# Reshaping a minibinder against BioH

Our starting design was a 75-residue minibinder that laid a helix, two strands and several loops against a largely helical patch of its target, the putative carboxylesterase BioH from Hydrogenothermaceae.

The target: MRKIFIHGWGFSKNIWSNYFYLDDAEFLSLPFHGGSREYTSIESFADYLSKSINQPTTLIGWSLGASVSVLTALKNKNVKKLILIGFSPKFEDEKLGSPKASIKAFMLNLKKDFEKTVRNFRVSAVEKDPLCPVPEKEGSIALLNDFISLDLREALESVECETHILHGINDKIVNKEAAFFTNQKIKNSQLYLFDSHHAPFLDRDVLEIVYQ

The starting binder: MIIEGYYVIQHLKFEGEPMAYILGPQDTKEEAKEFAKELREFFEEEGETEYYNPKELKYKVLHSDDEEFKEIAKQ

Folding the sequences together gives this model.
């Protein structure tokens, strides 16, 4: 089955190649993160991805990439399986995502010193600064603003495909309550909790979930 | 992993329970105080949430080496 990996904001497709050695894997770049600079909205990006899927496909999405994966699955029934890593149905939410205060503080620091703030965010998310190019400033901020405005809480009930929800119990970027909420709303879903933070795919057991 | 620096601690009650958000870092105490002022002005004017009252927010600046900071960061 075709497998498409979609990274989180502030990283690149390089995040996957150190952990996944898959012959059938495709590593998609987000807009302004090595991908297209033609961008209108997260929904239009998901629509574009959806139109490129013409065979049974698994989407493996991390954080913002998980939101893209959900939106794509809602548009195309060839998405047979979702693997959602560190997913929030509403990122700007005290209970289901990141607090408004934390997001506001982050946005202020991005405008003040973009590269330093991206690198500090990477350390928070992955506990180190990976070998990922720093994304394009203006475009990636526009993408981030669209992400913090996104609300998928009601749309989750329309997800019909087999869904695996992977979340770190110590995730300080997306509250683990997001994982419980998502599992409750997606009927055909299974929840996996890891003793980790925002990047549970660093655990080798994630490979078994991807290939099952 | 905590980046060394000065942080704004926003104290609140979330659904009646005391908690704190750790916001930053900034390189200097003065930058963190200015950051705290910006956050206070933002939340007093625009910040609404179904979980807390913006007028009950309290702001404090701590360095990441401070024992009070370390205790908050364990949460």
């Amino acid at each position: 089955m075709r497998k498409i990996f979609i990274h989180g904001w502030g990283f690149s497709k390089n995040i996957w190649s150190n952990y996944f050695y898959l012959d059938d894997a495709e590593f998609l770049s987000l807009p302004f993160h090595g991908g297209s600079r033609e961008y209108t909205s997260i929904e239009s990006f998901a629509d574009y991805l959806s139109k490129s899927i013409n065979q049974p496909t698994t989407l493996i999405g991390w954080s913002l990439g998980a939101s893209v994966s959900v939106l794509t699955a809602l548009k195309n029934k060839n998405v047979k399986k979702l693997i959602l890593i560190g997913f929030s149905p509403k990122f700007e939410d005290e209970k289901l995502g990141s607090p408004k205060a934390s997001i506001k503080a982050f946005m202020l620091n991005l405008k003040k010193d973009f590269e330093k703030t991206v690198r500090n965010f990477r350390v928070s998310a992955v506990e180190k600064d990976p070998l990922c190019p720093v994304p394009e400033k203006e475009g990636s901020i526009a993408l981030l603003n669209d992400f913090i405005s996104l609300d998928l809480r009601e749309a989750l009930e329309s997800v019909e495909c087999e869904t695996h929800i992977l979340h770190g119990i110590n995730d300080k970027i997306v509250n683990k309550e997001a994982a419980f909420f998502t599992n409750q709303k997606i009927k055909n879903s299974q929840l996996y909790l890891f003793d980790s933070h925002h990047a549970p795919f660093l655990d080798r057991d994630v490979l078994e979930i991807v290939y099952q | 992993m905590i980046i060394e620096g000065y942080y704004v601690i926003q104290h609140l009650k979330f659904e009646g329970e005391p908690m704190a958000y750790i916001l930053g870092p900034q390189d200097t105490k003065e930058e963190a105080k200015e950051f705290a002022k910006e956050l206070r002005e933002f939340f007093e004017e625009e910040g609404e949430t179904e979980y807390y009252n913006p007028k009950e927010l309290k702001y404090k600046v701590l360095h990441s080496d401070d024992e009070e900071f370390k205790e908050i960061a364990k949460q």

The binder's helix set F35, L39, F42 and F43 against the target's stretch from K100 to L108, with the strand residue L23 alongside. On one flank, the binder's F14, E15, Y21, Y51 and Y52 gathered around the target loop carrying E94 and K95. On the other, its Q26, D27 and E31 met the target's N109, K112 and K116, while its M1 and I3 rested on target V123.

All the structures and binding effects here, however plausible, were computed rather than measured. We will compare each step with the baseline, the best design up to that point.

## 1. E46G, Y51I and Q75K

Together, E46G, Y51I and Q75K made predicted binding much weaker. The binder's Y51 had hydrogen-bonded to target D93 and leaned on E94, Q75 had made a backbone hydrogen bond with target K172, and E46 had grazed target K100. The variant could not be placed reliably. Losing the tyrosine hydroxyl or loosening the helix with glycine may have mattered, but we cannot single out a mutation.

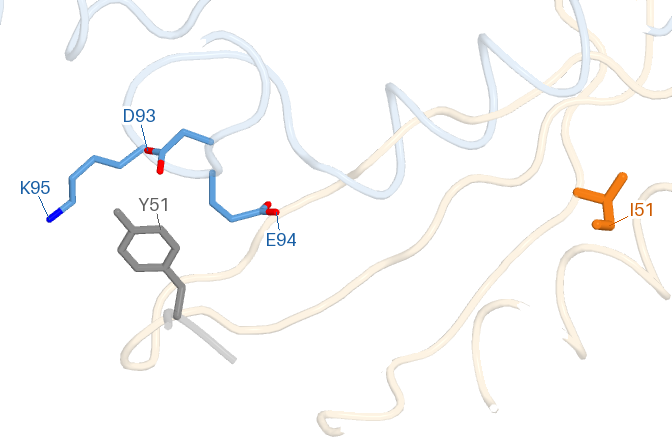
Y51I overlaid on the earlier pose near target D93, E94 and K95, with the old side chain gray, the new one orange and target residues blue. Each close-up shows one of several predicted models, with close polar atoms joined by dashes; the description keeps to bonds found in a majority of the models.

## 2. Q26E

Q26E, in a binder loop, was predicted to be harmful. Glutamine had hydrogen-bonded to the target's N109 and K112. You might expect glutamate to pair with that lysine, but it held only N109, and the binder's E31 lost its own salt bridge to K112. Letting go of the lysine probably accounted for the cost.

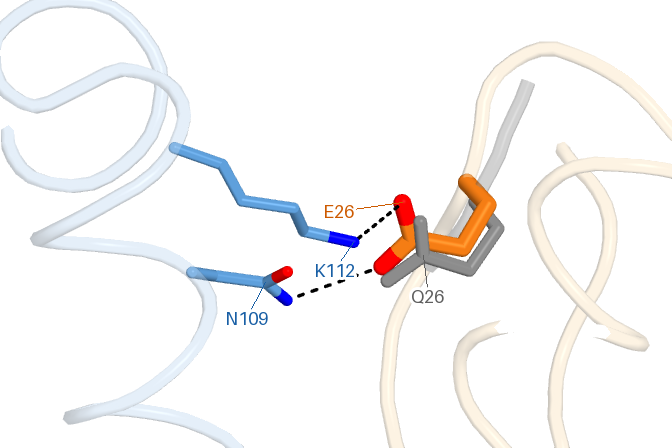
Q26E beside the target's N109 and K112.

## 3. Q10M, D27R and F42T

With Q10M, D27R and F42T, predicted binding fell sharply, and no trustworthy arrangement of the complex emerged. The binder's Q10 had only brushed target A101, but D27 had formed a salt bridge with target K116, and F42 had lain against target K100 and K104. Reversing a charge beside a lysine and shrinking a broad nonpolar side chain were both plausible causes.

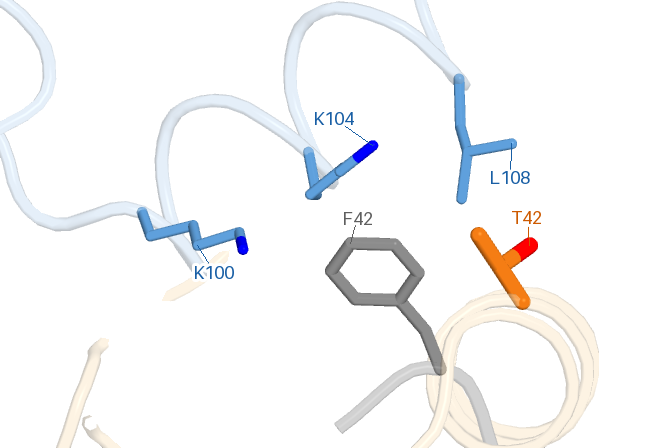
F42T with target K100, K104 and L108.

## 4. F35L

F35L strengthened predicted binding and gave us a new baseline. From the binder's helix, leucine touched the target's A105 and L108, just as phenylalanine had, so the contacts alone did not explain the gain. Perhaps the smaller, branched side chain fitted that nonpolar patch more comfortably than a flat ring.

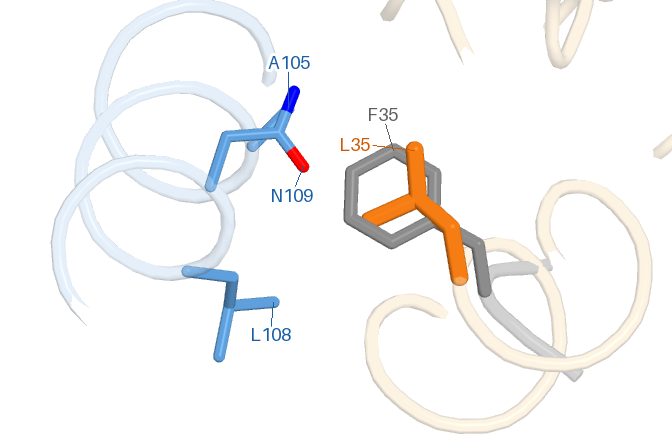
F35L facing target A105, L108 and N109.

## 5. I3Y

Predicted binding was much weaker after I3Y. Near the binder's amino terminus, isoleucine had rested against the target's N120 and V123, whereas tyrosine kept only N120. A compact hydrocarbon side chain is a natural partner for valine, and the longer aromatic one apparently could not take its place.

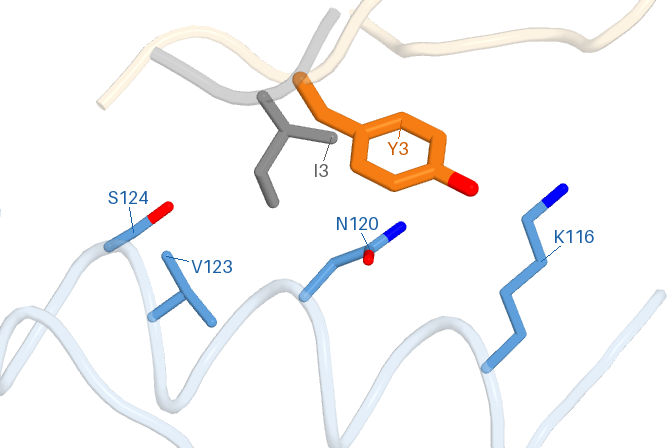
I3Y among target K116, N120, V123 and S124.

## 6. Q26E

Q26E, now made alongside L35, was predicted to be helpful and joined the baseline. This time glutamate kept the hydrogen bond to target N109 and formed a salt bridge with target K112, which seemingly outweighed the binder's L23 slipping off target A105. Compare step 2, where that bridge never formed. A change elsewhere in the binder had reversed the verdict on the same mutation, perhaps by adjusting the local geometry.

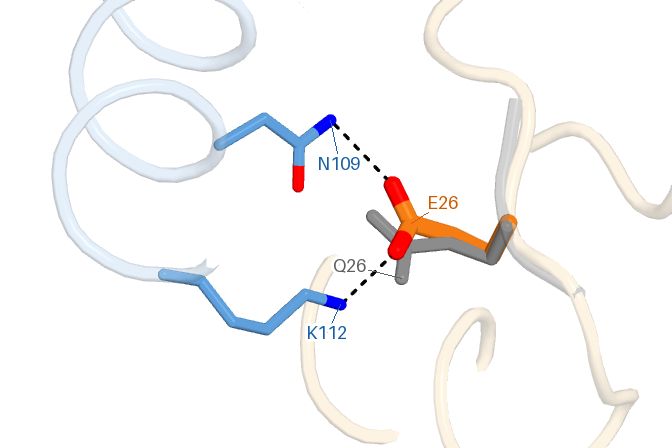
Q26E with the target's N109 and K112.

## 7. Y21D

Y21D, on the binder's second strand, weakened predicted binding. In this baseline the tyrosine lay against target P99. Aspartate preserved that contact but brought a negative charge close to target E94. With no new positive charge to offset it, repulsion between the acids was a likely explanation.

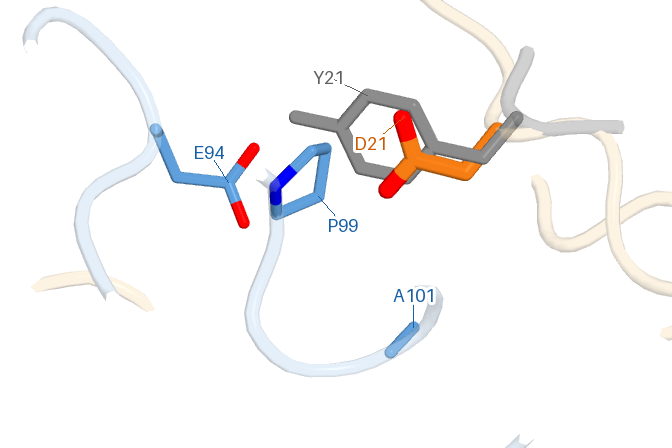
Y21D near target E94, P99 and A101.

## 8. L12R

On the first strand, L12R was predicted to be harmful. Leucine had made no lasting contact with the target. Arginine formed a salt bridge with target E94, and the binder's L23 regained target A105. These apparent gains did not explain the outcome, although burying a charge or disturbing the binder's own packing can cost more than a salt bridge returns.

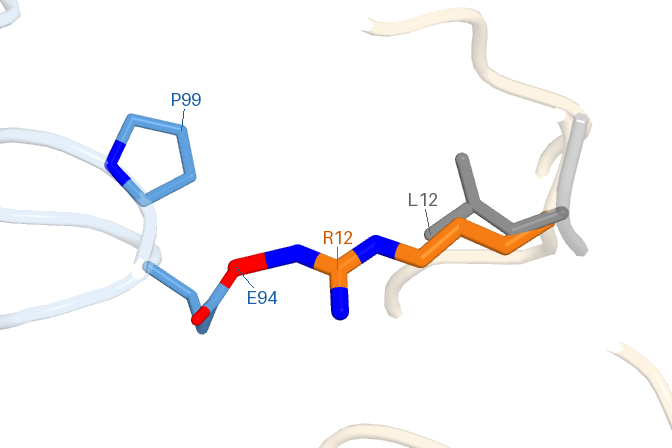
L12R beside target E94 and P99.

## 9. Y51D

Y51D left predicted binding about the same, and the baseline stood. The loop tyrosine had by now been resting on the target's E94 and K95. Aspartate stayed against E94 despite their like charges and gave up K95. Meanwhile the binder's E46 settled against target K100, which may have balanced the account.

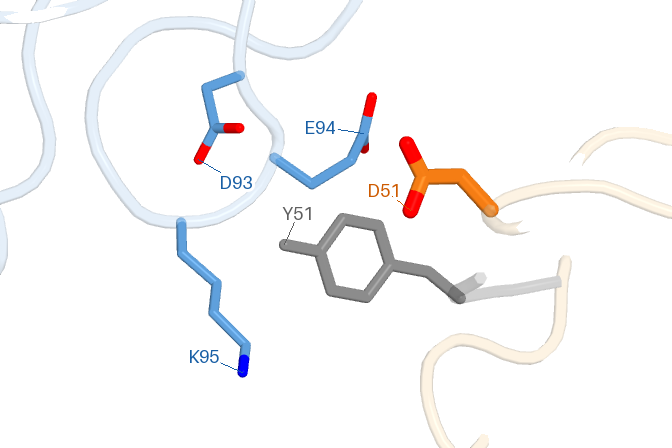
Y51D next to target D93, E94 and K95.

## 10. D27L, E38A and L39Y

The combination of D27L, E38A and L39Y was predicted to be very harmful, leaving no dependable model of the bound state. Leucine could not reproduce D27's salt bridge to target K116, and alanine shortened a side chain that had reached target L108. Tyrosine added bulk where L39 had fitted against target K104 and A105. Any of these could have contributed.

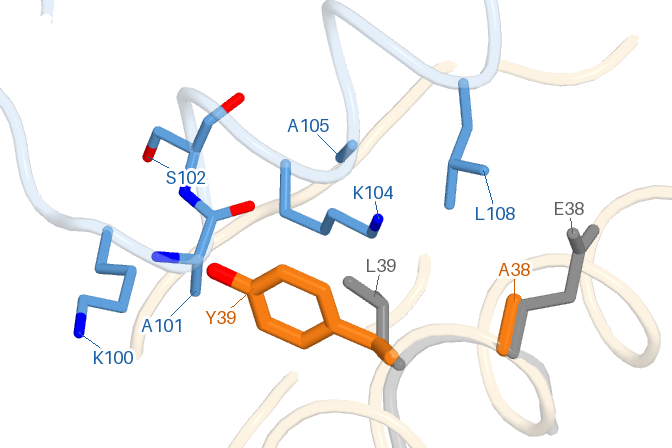
L39Y and E38A overlaid on the earlier pose, with target residues including K104, A105 and L108.

## 11. Y21L, L23I and E31A

Y21L, L23I and E31A gave far weaker predicted binding. The binder's position 21 still touched target P99, but I23 kept target A101 while losing S102, and A31 gave up the salt bridge to target K112. The missing charge pair and isoleucine's different branching were both reasonable suspects, and this step could not separate them.

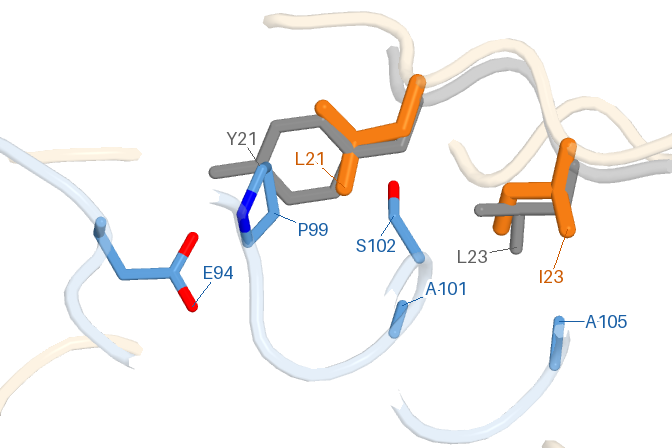
L23I and Y21L with target E94, P99, A101, S102 and A105.

## 12. L12R, Y21D and Y51D

Made together, L12R, Y21D and Y51D produced stronger predicted binding, and all three entered the baseline. Recall that, singly, two had been predicted harmful and the other harmless.

The binder's R12, unlike the leucine it replaced, formed a salt bridge with target E94. D51 lost target K95 and sat against that same glutamate, while D21 only skimmed target P99. Elsewhere, the binder's L23 recovered target A105, and its Y52 gained hydrogen bonds to the backbone of target K100 and A101. One reading is that arginine offset the new negative charges, while removing two rings left room for it and Y52 to settle. The credit belonged to the combination.

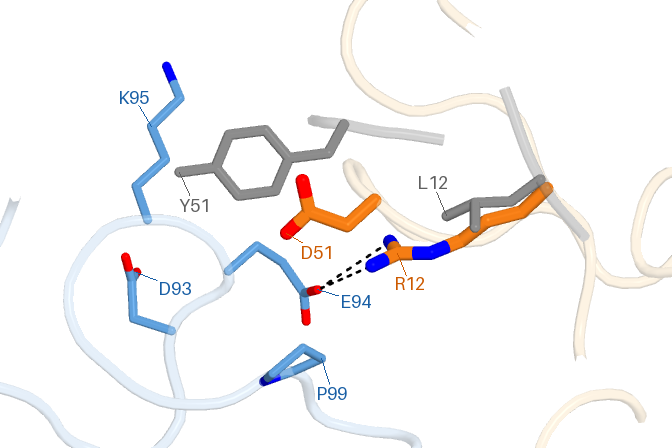
Y51D and L12R around target D93, E94, K95 and P99.

## 13. P25H

P25H weakened predicted binding greatly. Proline had scarcely reached the target's N109 and N120. Histidine pressed against N120 and hydrogen-bonded to it, but the whole binder shifted. Its L23 left target A101, its E26 left target N109, and its D27 surrendered target K116 to E26. New contacts, including a backbone hydrogen bond between L23 and N109, evidently did not compensate. Proline's rigidity may have been holding this loop in register.

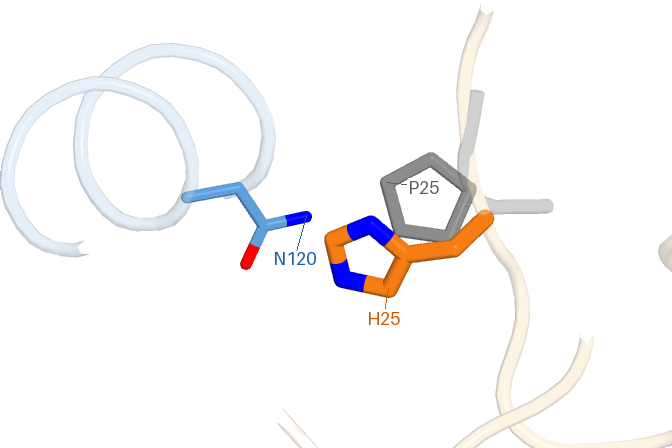
P25H beside target N120.

## 14. D27N

D27N was predicted to be harmless, though with no gain it was not kept. The binder's salt bridge to target K116 became a hydrogen bond. This suggested that a similarly sized polar partner was enough for that lysine, and that simply losing the charge was unlikely to explain steps 3 and 10.

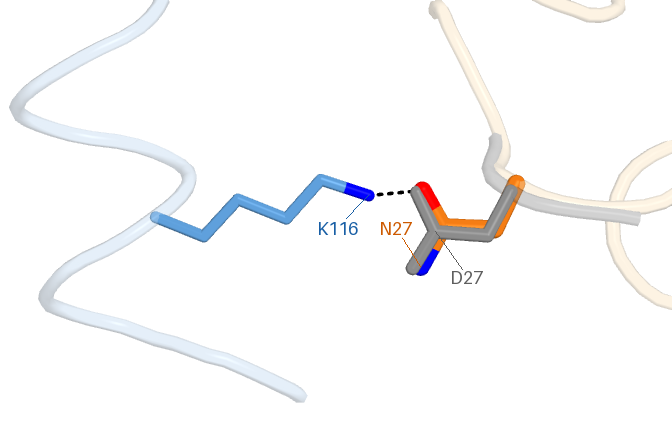
D27N facing target K116.

## 15. E26N

Predicted binding hardly moved with E26N, so glutamate stayed. In this baseline, the binder's E26 hydrogen-bonded to target N109 but no longer bridged to K112. Asparagine maintained the hydrogen bond, which was probably why the swap was tolerated. The binder's L39 also picked up target L108, without evident benefit.

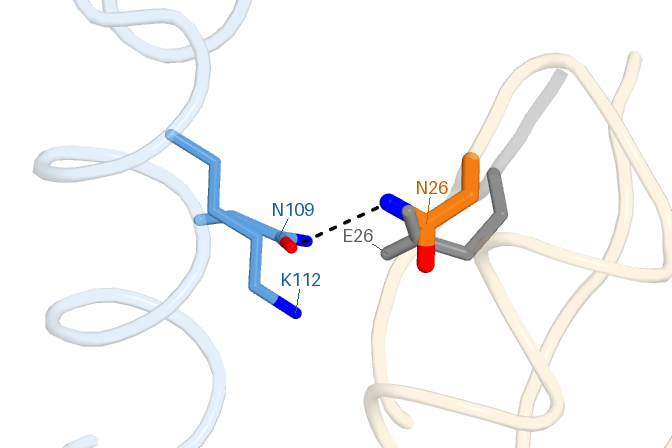
E26N near target N109 and K112.

## 16. Y52R

Y52R came out neutral for predicted binding and was not adopted. Tyrosine had nestled against the target's E94, K100 and A101, hydrogen-bonding to the glutamate and to the backbone of the others. Arginine exchanged all that for a salt bridge to E94, and the binder's D21 came close to the same acid. Charge attraction in this acidic corner may have made up for the lost fit.

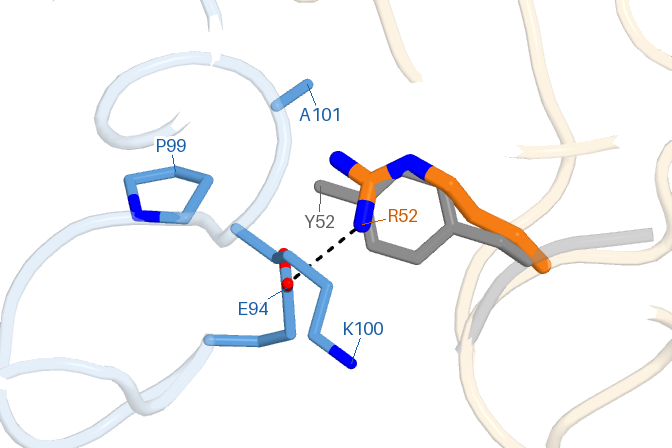
Y52R with target E94, P99, K100 and A101.

## 17. Q10I, F14H and L39I

As a group, Q10I, F14H and L39I were predicted to be harmless, and the baseline was unchanged. The binder's position 10 still only grazed target A101, H14 held target E94 but lost K95, and I39 added target L108 to K104 and A105. Nearby, the binder's D21 gained target A101, while its E38 left L108 and its Y52 left E94. Gains and losses may have cancelled.

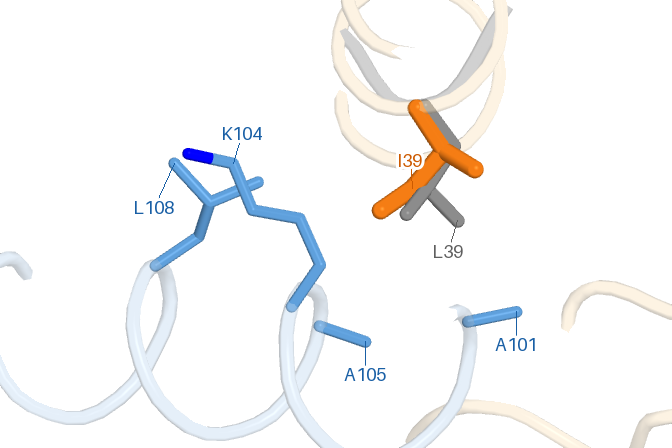
L39I against target A101, K104, A105 and L108.

## What this target wants

The best design was the one from step 12. It carried L12R, Y21D, Q26E, F35L and Y51D, with a confidently modelled interface and far stronger predicted binding than the start.

Its sequence: MIIEGYYVIQHRKFEGEPMADILGPEDTKEEAKELAKELREFFEEEGETEDYNPKELKYKVLHSDDEEFKEIAKQ

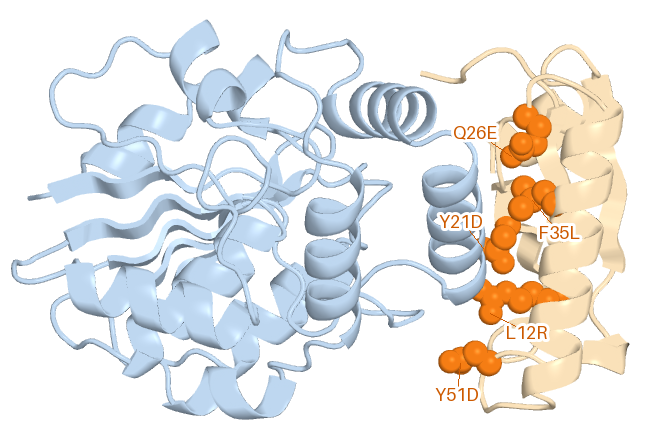
The whole final complex, with the target pale blue, the binder pale orange and side chains that differ from the start as orange spheres.

So what should you take away? The predictions favor a nonpolar centre against the target's K100 to L108, supplied by the binder's L23, L35, L39, F42 and F43. Leucine was preferred to phenylalanine at 35, while the other positions were never varied alone. At the edge, a compact hydrophobic residue at binder position 3 suited target V123, and proline suited position 25.

Around that centre, the predictions favor polar partners: a hydrogen-bonding side chain at binder position 26 for target N109, and an acid or amide at 27 for target K116. The binder's E15 and E46 also paired with target K95 and K100. Near target E94, the favored arrangement was R12 together with D21 and D51, with either tyrosine or arginine at 52.

The predictions argue against tyrosine at binder position 3, histidine at 25, and introducing R12 or D21 alone. They also discourage disturbing several established contacts across the helix and loops at once. Above all, they favor judging a mutation among its neighbours, because the same side chain could be harmful in one design and part of an improvement in another.